Biochemist: Our target is a nucleotide pyrophosphohydrolase from Lactobacillaceae, or possibly one domain of it. What is the site like?

Structural biologist: Mostly helical, with aromatic, aliphatic and charged side chains. All structures and binding outcomes here are computed, not measured.

Biochemist: The target sequence is: MSTETEKVIADLIAFRDQRQWQDFHTLTNLSRALGLEASEVEKIFLWKENDQALTQQDKTELKFELADVLTYAYYMCEKLKVDPNEIVEAKLAQNKKRHWQFEQKRGTK

The starting 88-residue minibinder, our first baseline, is: SREEFERFKAEVKREMLEVIRRYGIPLERVESFIEVAMSAPNLDLFKELSVKTMSVAAALVPDPEKRREAEEAFEEIKKRIEAFEASQ

Structure prediction before any mutation:
């Protein structure tokens, strides 16, 4: 895990501990909180025609809602004892294999 | 008091569900967010998760006029949370 990622996770854990939220941090609660923050991201775009309708205020809000999404994802990664970048690269490699398998199946119909 | 806090959370949950029903907000879209707010161990976290849940819920109302009405109804619940916070 990179030094920068380790520092971010350590800062997040220190914040959790300062607020005495350790018992709230079950994988179930974190997954639900993650879902809530993802919905906040989607909310920014509801009832807009397209991306050109986004104001500068919307883009600032989007940045901070994305930070909230990443925060809960990082808490879950810490609980699982996994490096967030490593699991993304591993899943990307897996997705590349699955895409190739789908293409093979379509080509052999 | 822990007992008072738990009773207050249950009351807020009932009020949120009533607004959700009144405006036809699909409960399945927000039910897990209500539950995670109910899991909050203190008022700071309960308020944060509840306010975000109500904001997401209101945004699901398609009609702009009804959406504004739902937002106002949820704002009254937020004020009750703030009043409880001030009383602690």
């Amino acid at each position: 895990m990179s030094t920068e990622t380790e520092k971010v996770i350590a800062d997040l854990i220190a914040f959790r501990d300062q607020r005495q939220w350790q018992d709230f941090h079950t994988l179930t609660n974190l997954s639900r909180a993650l879902g809530l923050e993802a919905s906040e991201v989607e909310k920014i775009f509801l009832w807009k025609e397209n991306d050109q309708a986004l104001t500068q205020q919307d883009k600032t809000e989007l940045k901070f809602e994305l930070a909230d999404v990443l925060t809960y994802a990082y808490y879950m990664c810490e609980k699982l004892k996994v490096d967030p970048n490593e699991i993304v690269e591993a899943k990307l490699a897996q997705n590349k294999k699955r895409h190739w398998q789908f293409e093979q199946k379509r080509g052999t119909k | 008091s822990r007992e008072e806090f738990e009773r207050f959370k249950a009351e807020v949950k009932r009020e949120m569900l009533e607004v959700i029903r009144r405006y036809g907000i699909p409960l399945e879209r927000v039910e897990s967010f209500i539950e995670v707010a109910m899991s909050a161990p203190n008022l700071d976290l309960f308020k944060e998760l509840s306010v975000k849940t109500m904001s997401v819920a209101a945004a699901l109302v398609p009609d702009p006029e009804k959406r504004r009405e739902a937002e106002e109804a949820f704002e009254e619940i937020k004020k009750r949370i703030e009043a409880f916070e001030a009383s602690q």

The first candidate combines binder edits Leu49→Ser, Ser55→Asp and Val56→Trp. What happens?

Structural biologist: In helix 3, Leu49 touches target Phe24, Ser55 hydrogen-bonds to target Lys43, and Val56 meets target Ser39 and Glu40. The candidate is predicted to bind far worse, with no reliable placement. Lost packing or crowding could be responsible, but the edits cannot be separated.

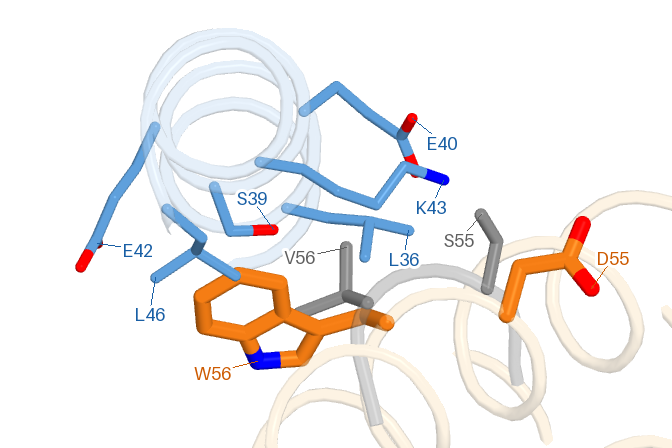
Val56→Trp and Ser55→Asp near target Ser39, Glu40 and Lys43, with old side chains gray, new ones orange and target residues blue. Throughout, dashed lines are the polar contacts of just the one model drawn; the discussion ignores those that don't recur across predictions.

Biochemist: What about Lys52→Ile?

Structural biologist: This helix 3 lysine lies against target Leu36, Glu37 and Glu40, forming salt bridges with Glu37 and Asp68. Predicted binding is far worse, and no dependable complex emerges. Isoleucine probably leaves those carboxylates without a partner.

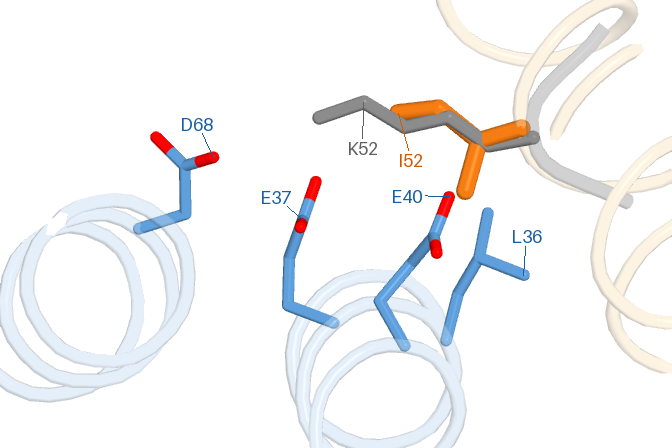
Lys52→Ile with target Leu36, Glu37, Glu40 and Asp68.

Biochemist: And Ser1→Gly?

Structural biologist: The binder's first residue has no stable target contact. Predicted binding is essentially unchanged, and glycine makes none either. Serine stays.

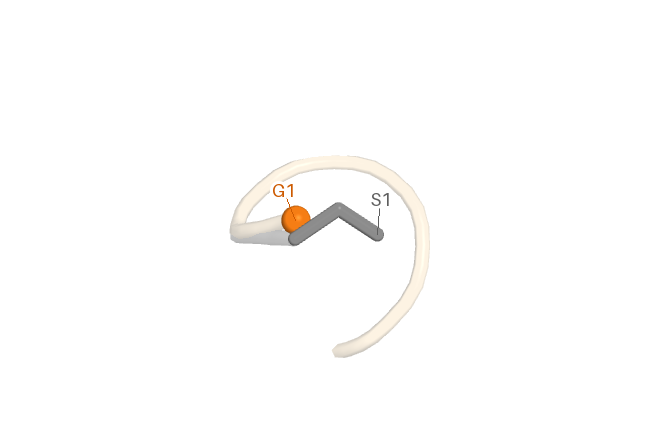
Ser1→Gly, with no target residue nearby.

Biochemist: How do Phe33→Thr, Ala59→Leu and Arg67→Phe fare together?

Structural biologist: Phe33, in helix 2, covers target Gly35, Leu36 and Ser39. Ala59 touches target Lys43 and makes a backbone hydrogen bond to target Trp47, which binder Arg67 also contacts. This candidate is predicted to bind far worse and cannot be placed confidently. Losing the ring at 33 is one possible cause.

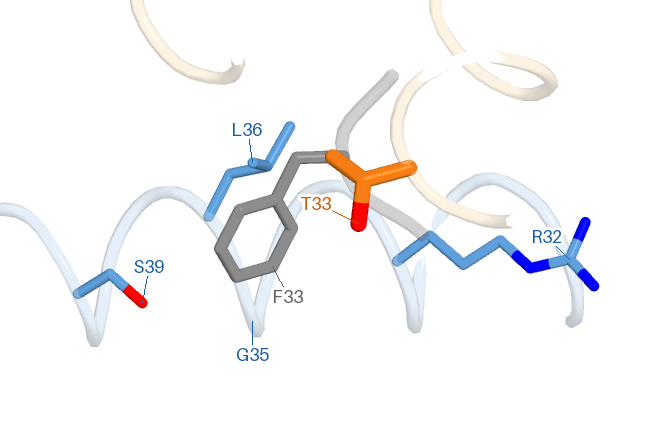
Phe33→Thr with target Gly35, Leu36 and Ser39.

Biochemist: What does Ser39→Met do on the binder?

Structural biologist: That helix 2 serine touches target Phe24. With methionine, the design is predicted to bind better and becomes the baseline. The longer side chain reaches target Asn29 too, plausibly filling spare room. Binder Asn42 gains a hydrogen bond to the backbone of target Arg19, and binder Asp44 gains packing and a hydrogen bond with target Trp21.

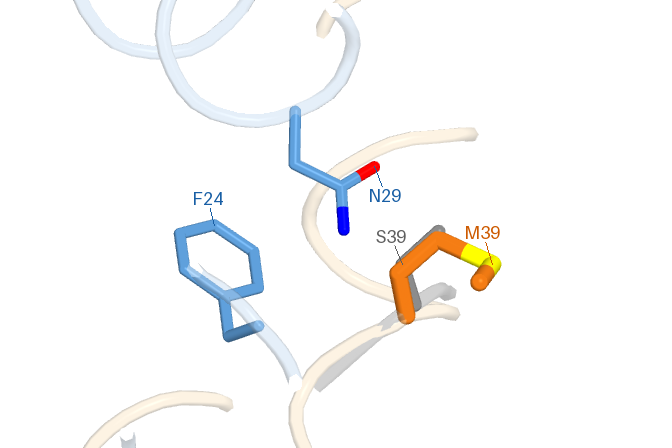
Ser39→Met with target Phe24 and Asn29.

Biochemist: And Asp44→Phe?

Structural biologist: Besides those Trp21 contacts, this helix 3 aspartate forms a salt bridge with target Arg19. Predicted binding is worse. Phenylalanine still touches Trp21, but the polar links disappear, including binder Asn42's hydrogen bonds. Packing alone seems a poor substitute.

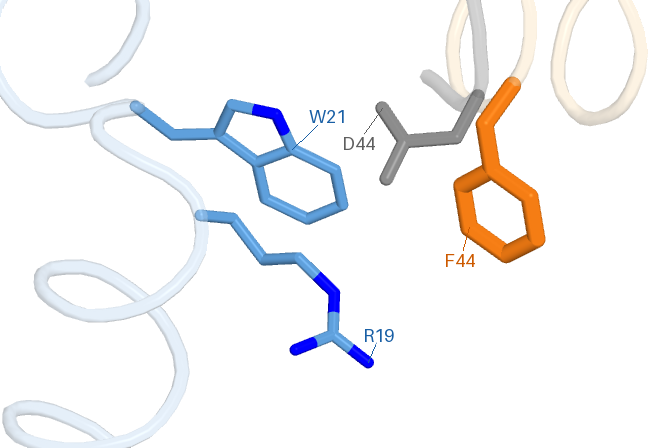
Asp44→Phe with target Arg19 and Trp21.

Biochemist: What about Val36→Asp?

Structural biologist: From helix 2, the valine nestles among target Phe24, Asn29 and Arg32. The candidate is predicted to bind far worse, without a reliable arrangement. Burying a carboxylate likely costs more than the nearby arginine repays.

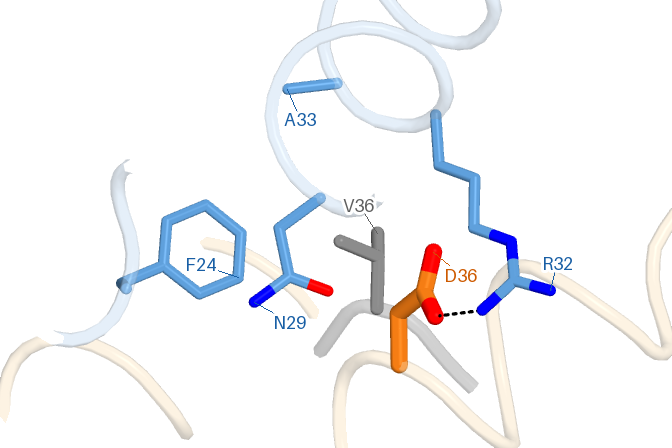
Val36→Asp with target Phe24, Asn29 and Arg32.

Biochemist: How does Met39→His compare?

Structural biologist: Methionine touches target Phe24 and Asn29. The histidine version is predicted to bind about equally well, so methionine stays. Only the Asn29 contact remains, suggesting that reaching it matters more here than touching Phe24.

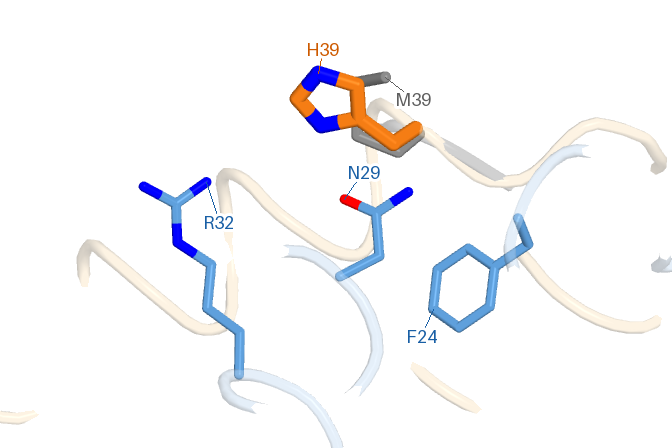
Met39→His with target Phe24 and Asn29.

Biochemist: And Lys52→Tyr?

Structural biologist: The lysine pairs with target Glu37 and Asp68. Binding is predicted to be far worse, with no trustworthy placement. Tyrosine, like isoleucine, is uncharged, which points to a need for positive charge.

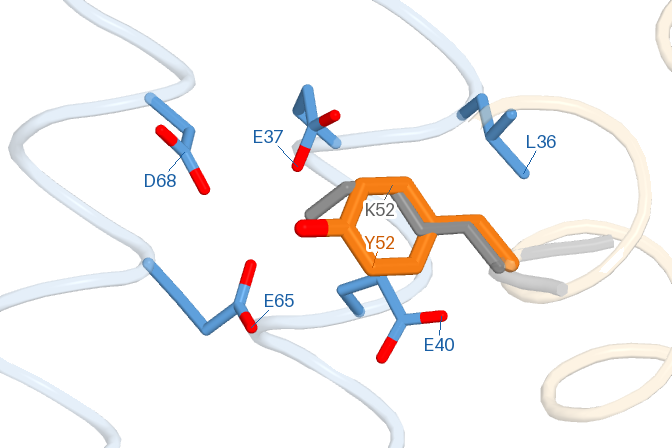
Lys52→Tyr with target Glu37, Glu40 and Asp68.

Biochemist: What does Ile77→Val do?

Structural biologist: This helix 4 residue has no persistent target contact. The candidate is predicted to bind better and becomes the baseline. Valine makes no steady contact either, and binder Pro41 loses its contact with target Phe24, so the contacts do not explain the gain.

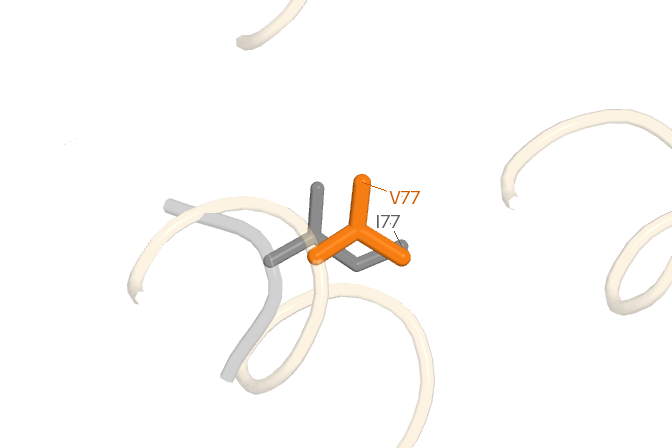
Ile77→Val, with no target residue nearby.

Biochemist: What of Met39→Asn, Asn42→Leu and Val56→Glu?

Structural biologist: Met39 touches target Phe24 and Asn29, loop residue Asn42 hydrogen-bonds to target Arg19's backbone and Trp21, and Val56 meets target Ser39 and Glu40. The combination is predicted to bind far worse, with no convincing complex. Glutamate might repel Glu40, though no edit is isolated.

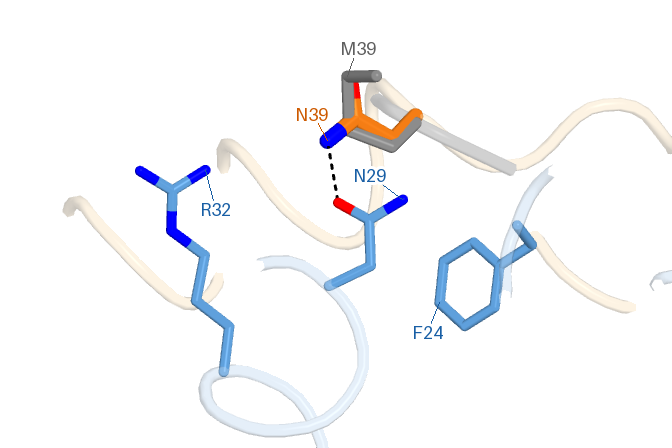
Met39→Asn with target Phe24 and Asn29.

Biochemist: And Pro41→Leu?

Structural biologist: In the baseline, this loop proline rests on target Trp21. Predicted binding is far worse. Leucine only grazes target Asp23, binder Met39 loses target Phe24, and binder Asn42 trades its hydrogen bonds for packing against Trp21. Proline's rigidity probably organizes the loop.

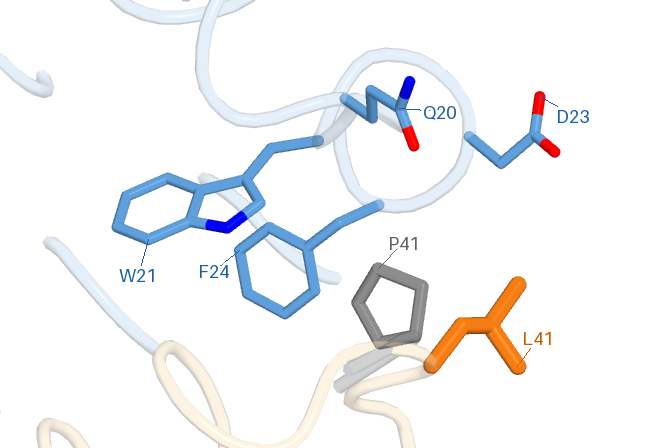
Pro41→Leu with target Trp21, Asp23 and Phe24.

Biochemist: How about Ala40→Val?

Structural biologist: The loop alanine just brushes target Phe24. With valine, the design is predicted to bind far worse. Valine presses against Phe24, but binder Met39 loses target Phe24 and Asn29, and binder Pro41 loses target Trp21. The branched side chain seems to displace its neighbors.

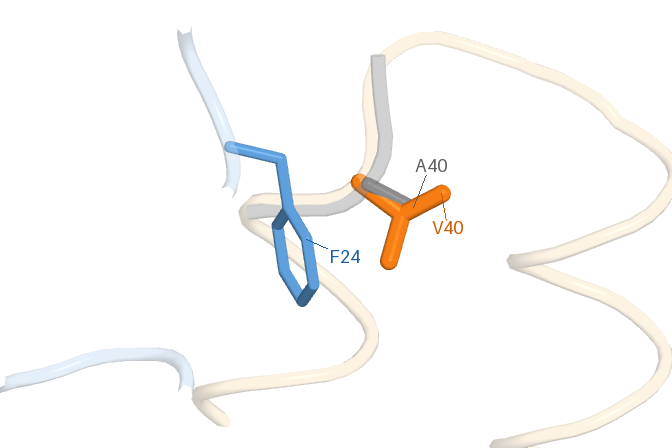
Ala40→Val with target Phe24.

Biochemist: What of Phe8→Leu, Asn42→Lys and Leu43→Ile?

Structural biologist: Phe8 in helix 1 and Leu43 in helix 3 lack stable target contacts, while Asn42 hydrogen-bonds to target Arg19 and Trp21. This candidate is predicted to bind better, and all three edits enter the baseline. Lysine lies against target Gln20 and Trp21, binder Pro41 shifts from target Trp21 to Phe24, and positions 8 and 43 stay off the interface. Lysine's long chain may supply useful packing, but no single edit can be credited.

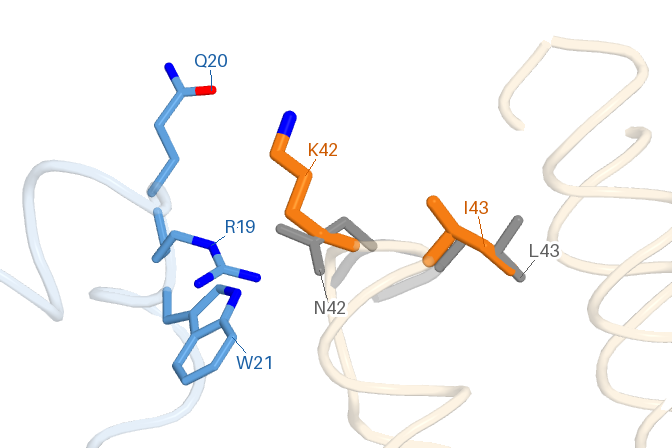
Asn42→Lys and Leu43→Ile with target Arg19, Gln20 and Trp21.

Biochemist: And Phe33→Met?

Structural biologist: The ring spans target Gly35, Leu36 and Ser39. The methionine version is predicted to bind worse. It keeps only Leu36, so a flat ring probably covers the surface over glycine better.

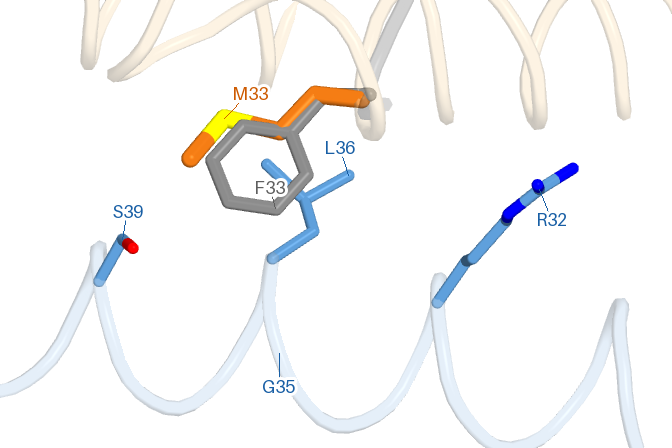
Phe33→Met with target Gly35, Leu36 and Ser39.

Biochemist: What does Leu45→Phe do?

Structural biologist: This helix 3 leucine contacts target Trp21 and Phe24. Predicted binding is far worse. Phenylalanine keeps both partners and binder Pro41 gains Trp21, so the contacts offer no clear explanation. The ring may fit poorly.

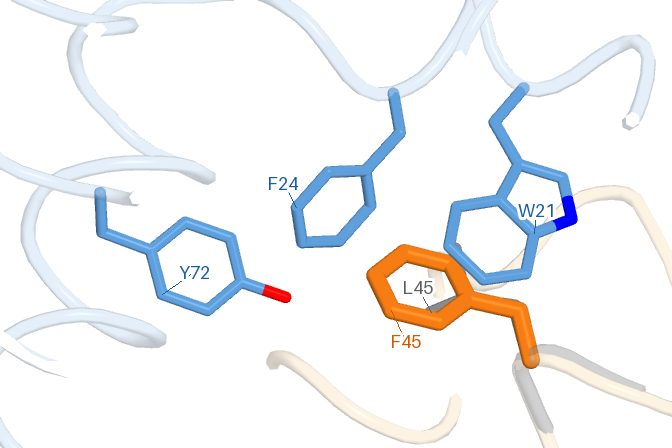
Leu45→Phe with target Trp21, Phe24 and Tyr72.

Biochemist: How about Phe33→Gln, Asp44→Ala and Ser55→Gln?

Structural biologist: Phe33 covers the patch around target Leu36, Asp44 engages target Arg19 and Trp21, and Ser55 hydrogen-bonds to target Lys43. The candidate is predicted to bind far worse and has no reliable placement. Losses at 33 and 44 may add up, though each edit's share is unknown.

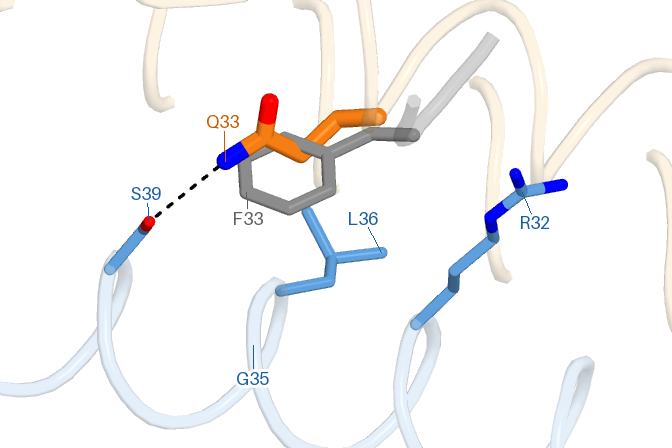
Phe33→Gln with target Gly35, Leu36 and Ser39.

Biochemist: And Leu45→Tyr?

Structural biologist: Leucine sits against target Trp21 and Phe24. The tyrosine version is predicted to bind far worse. It keeps both and adds a hydrogen bond to target Tyr72, while binder Pro41 loses Phe24. Both aromatic replacements may be too bulky.

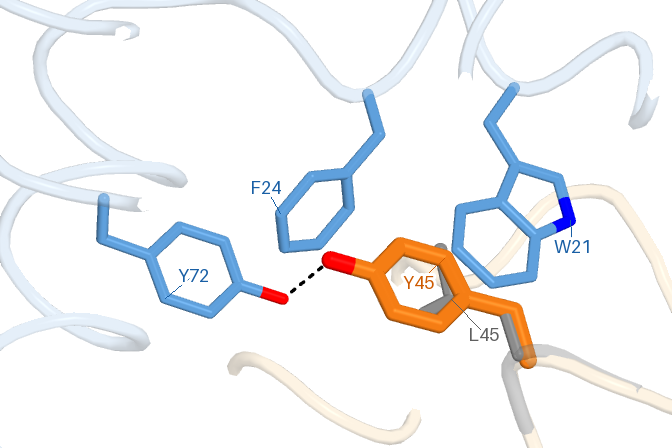
Leu45→Tyr with target Trp21, Phe24 and Tyr72.

Biochemist: What about Ala40→Ser?

Structural biologist: Alanine lightly touches target Phe24. Predicted binding is about the same, so alanine stays. Serine also only grazes the ring, and the contrast with valine suggests that small size is what counts.

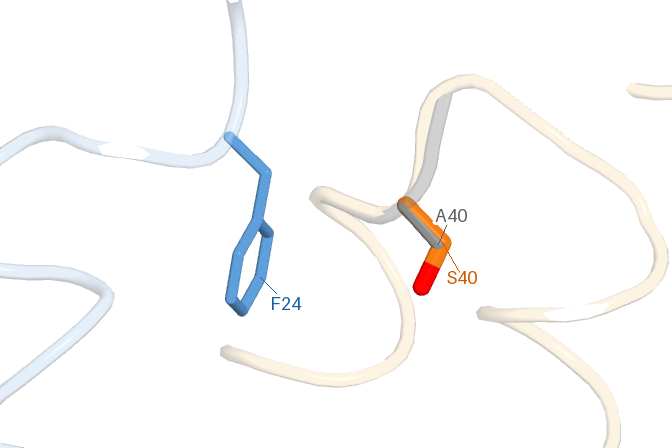
Ala40→Ser with target Phe24.

Biochemist: Which design comes out best overall?

Structural biologist: The one carrying Phe8→Leu, Ser39→Met, Asn42→Lys, Leu43→Ile and Ile77→Val. It is predicted to bind far better than the start, with a confidently modelled interface.

Its sequence is: SREEFERLKAEVKREMLEVIRRYGIPLERVESFIEVAMMAPKIDLFKELSVKTMSVAAALVPDPEKRREAEEAFEEVKKRIEAFEASQ

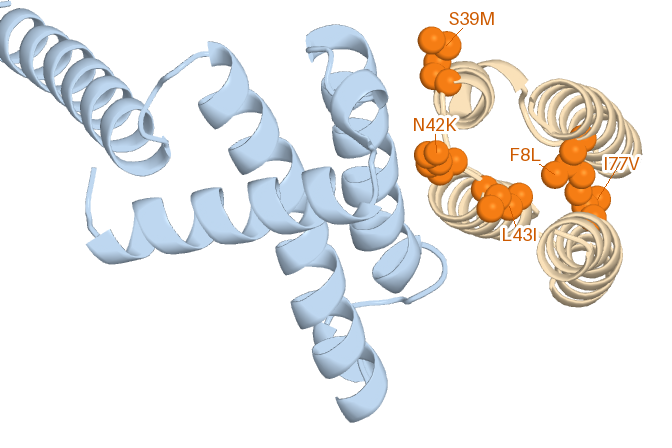
The final complex, with the target pale blue, the binder pale orange and side chains that differ from the start as orange spheres.

Biochemist: So what does this target want from a binder?

Structural biologist: The predictions favor aliphatic packing around target Trp21 and Phe24, with binder Val36 and Leu45 supported by Pro41, a small residue at 40, and methionine or histidine at 39 reaching target Asn29. They also favor binder Phe33 over target Gly35 and Leu36, and matched charges: binder Lys52 against target Glu37 and Asp68, and binder Asp44 against target Arg19. Lysine at 42 is favored only as part of a combination.

On the binder, they argue against uncharged replacements at 52 or 44, a carboxylate at 36, aromatic rings at 45, branching at 40, and giving up Pro41 or the ring at 33.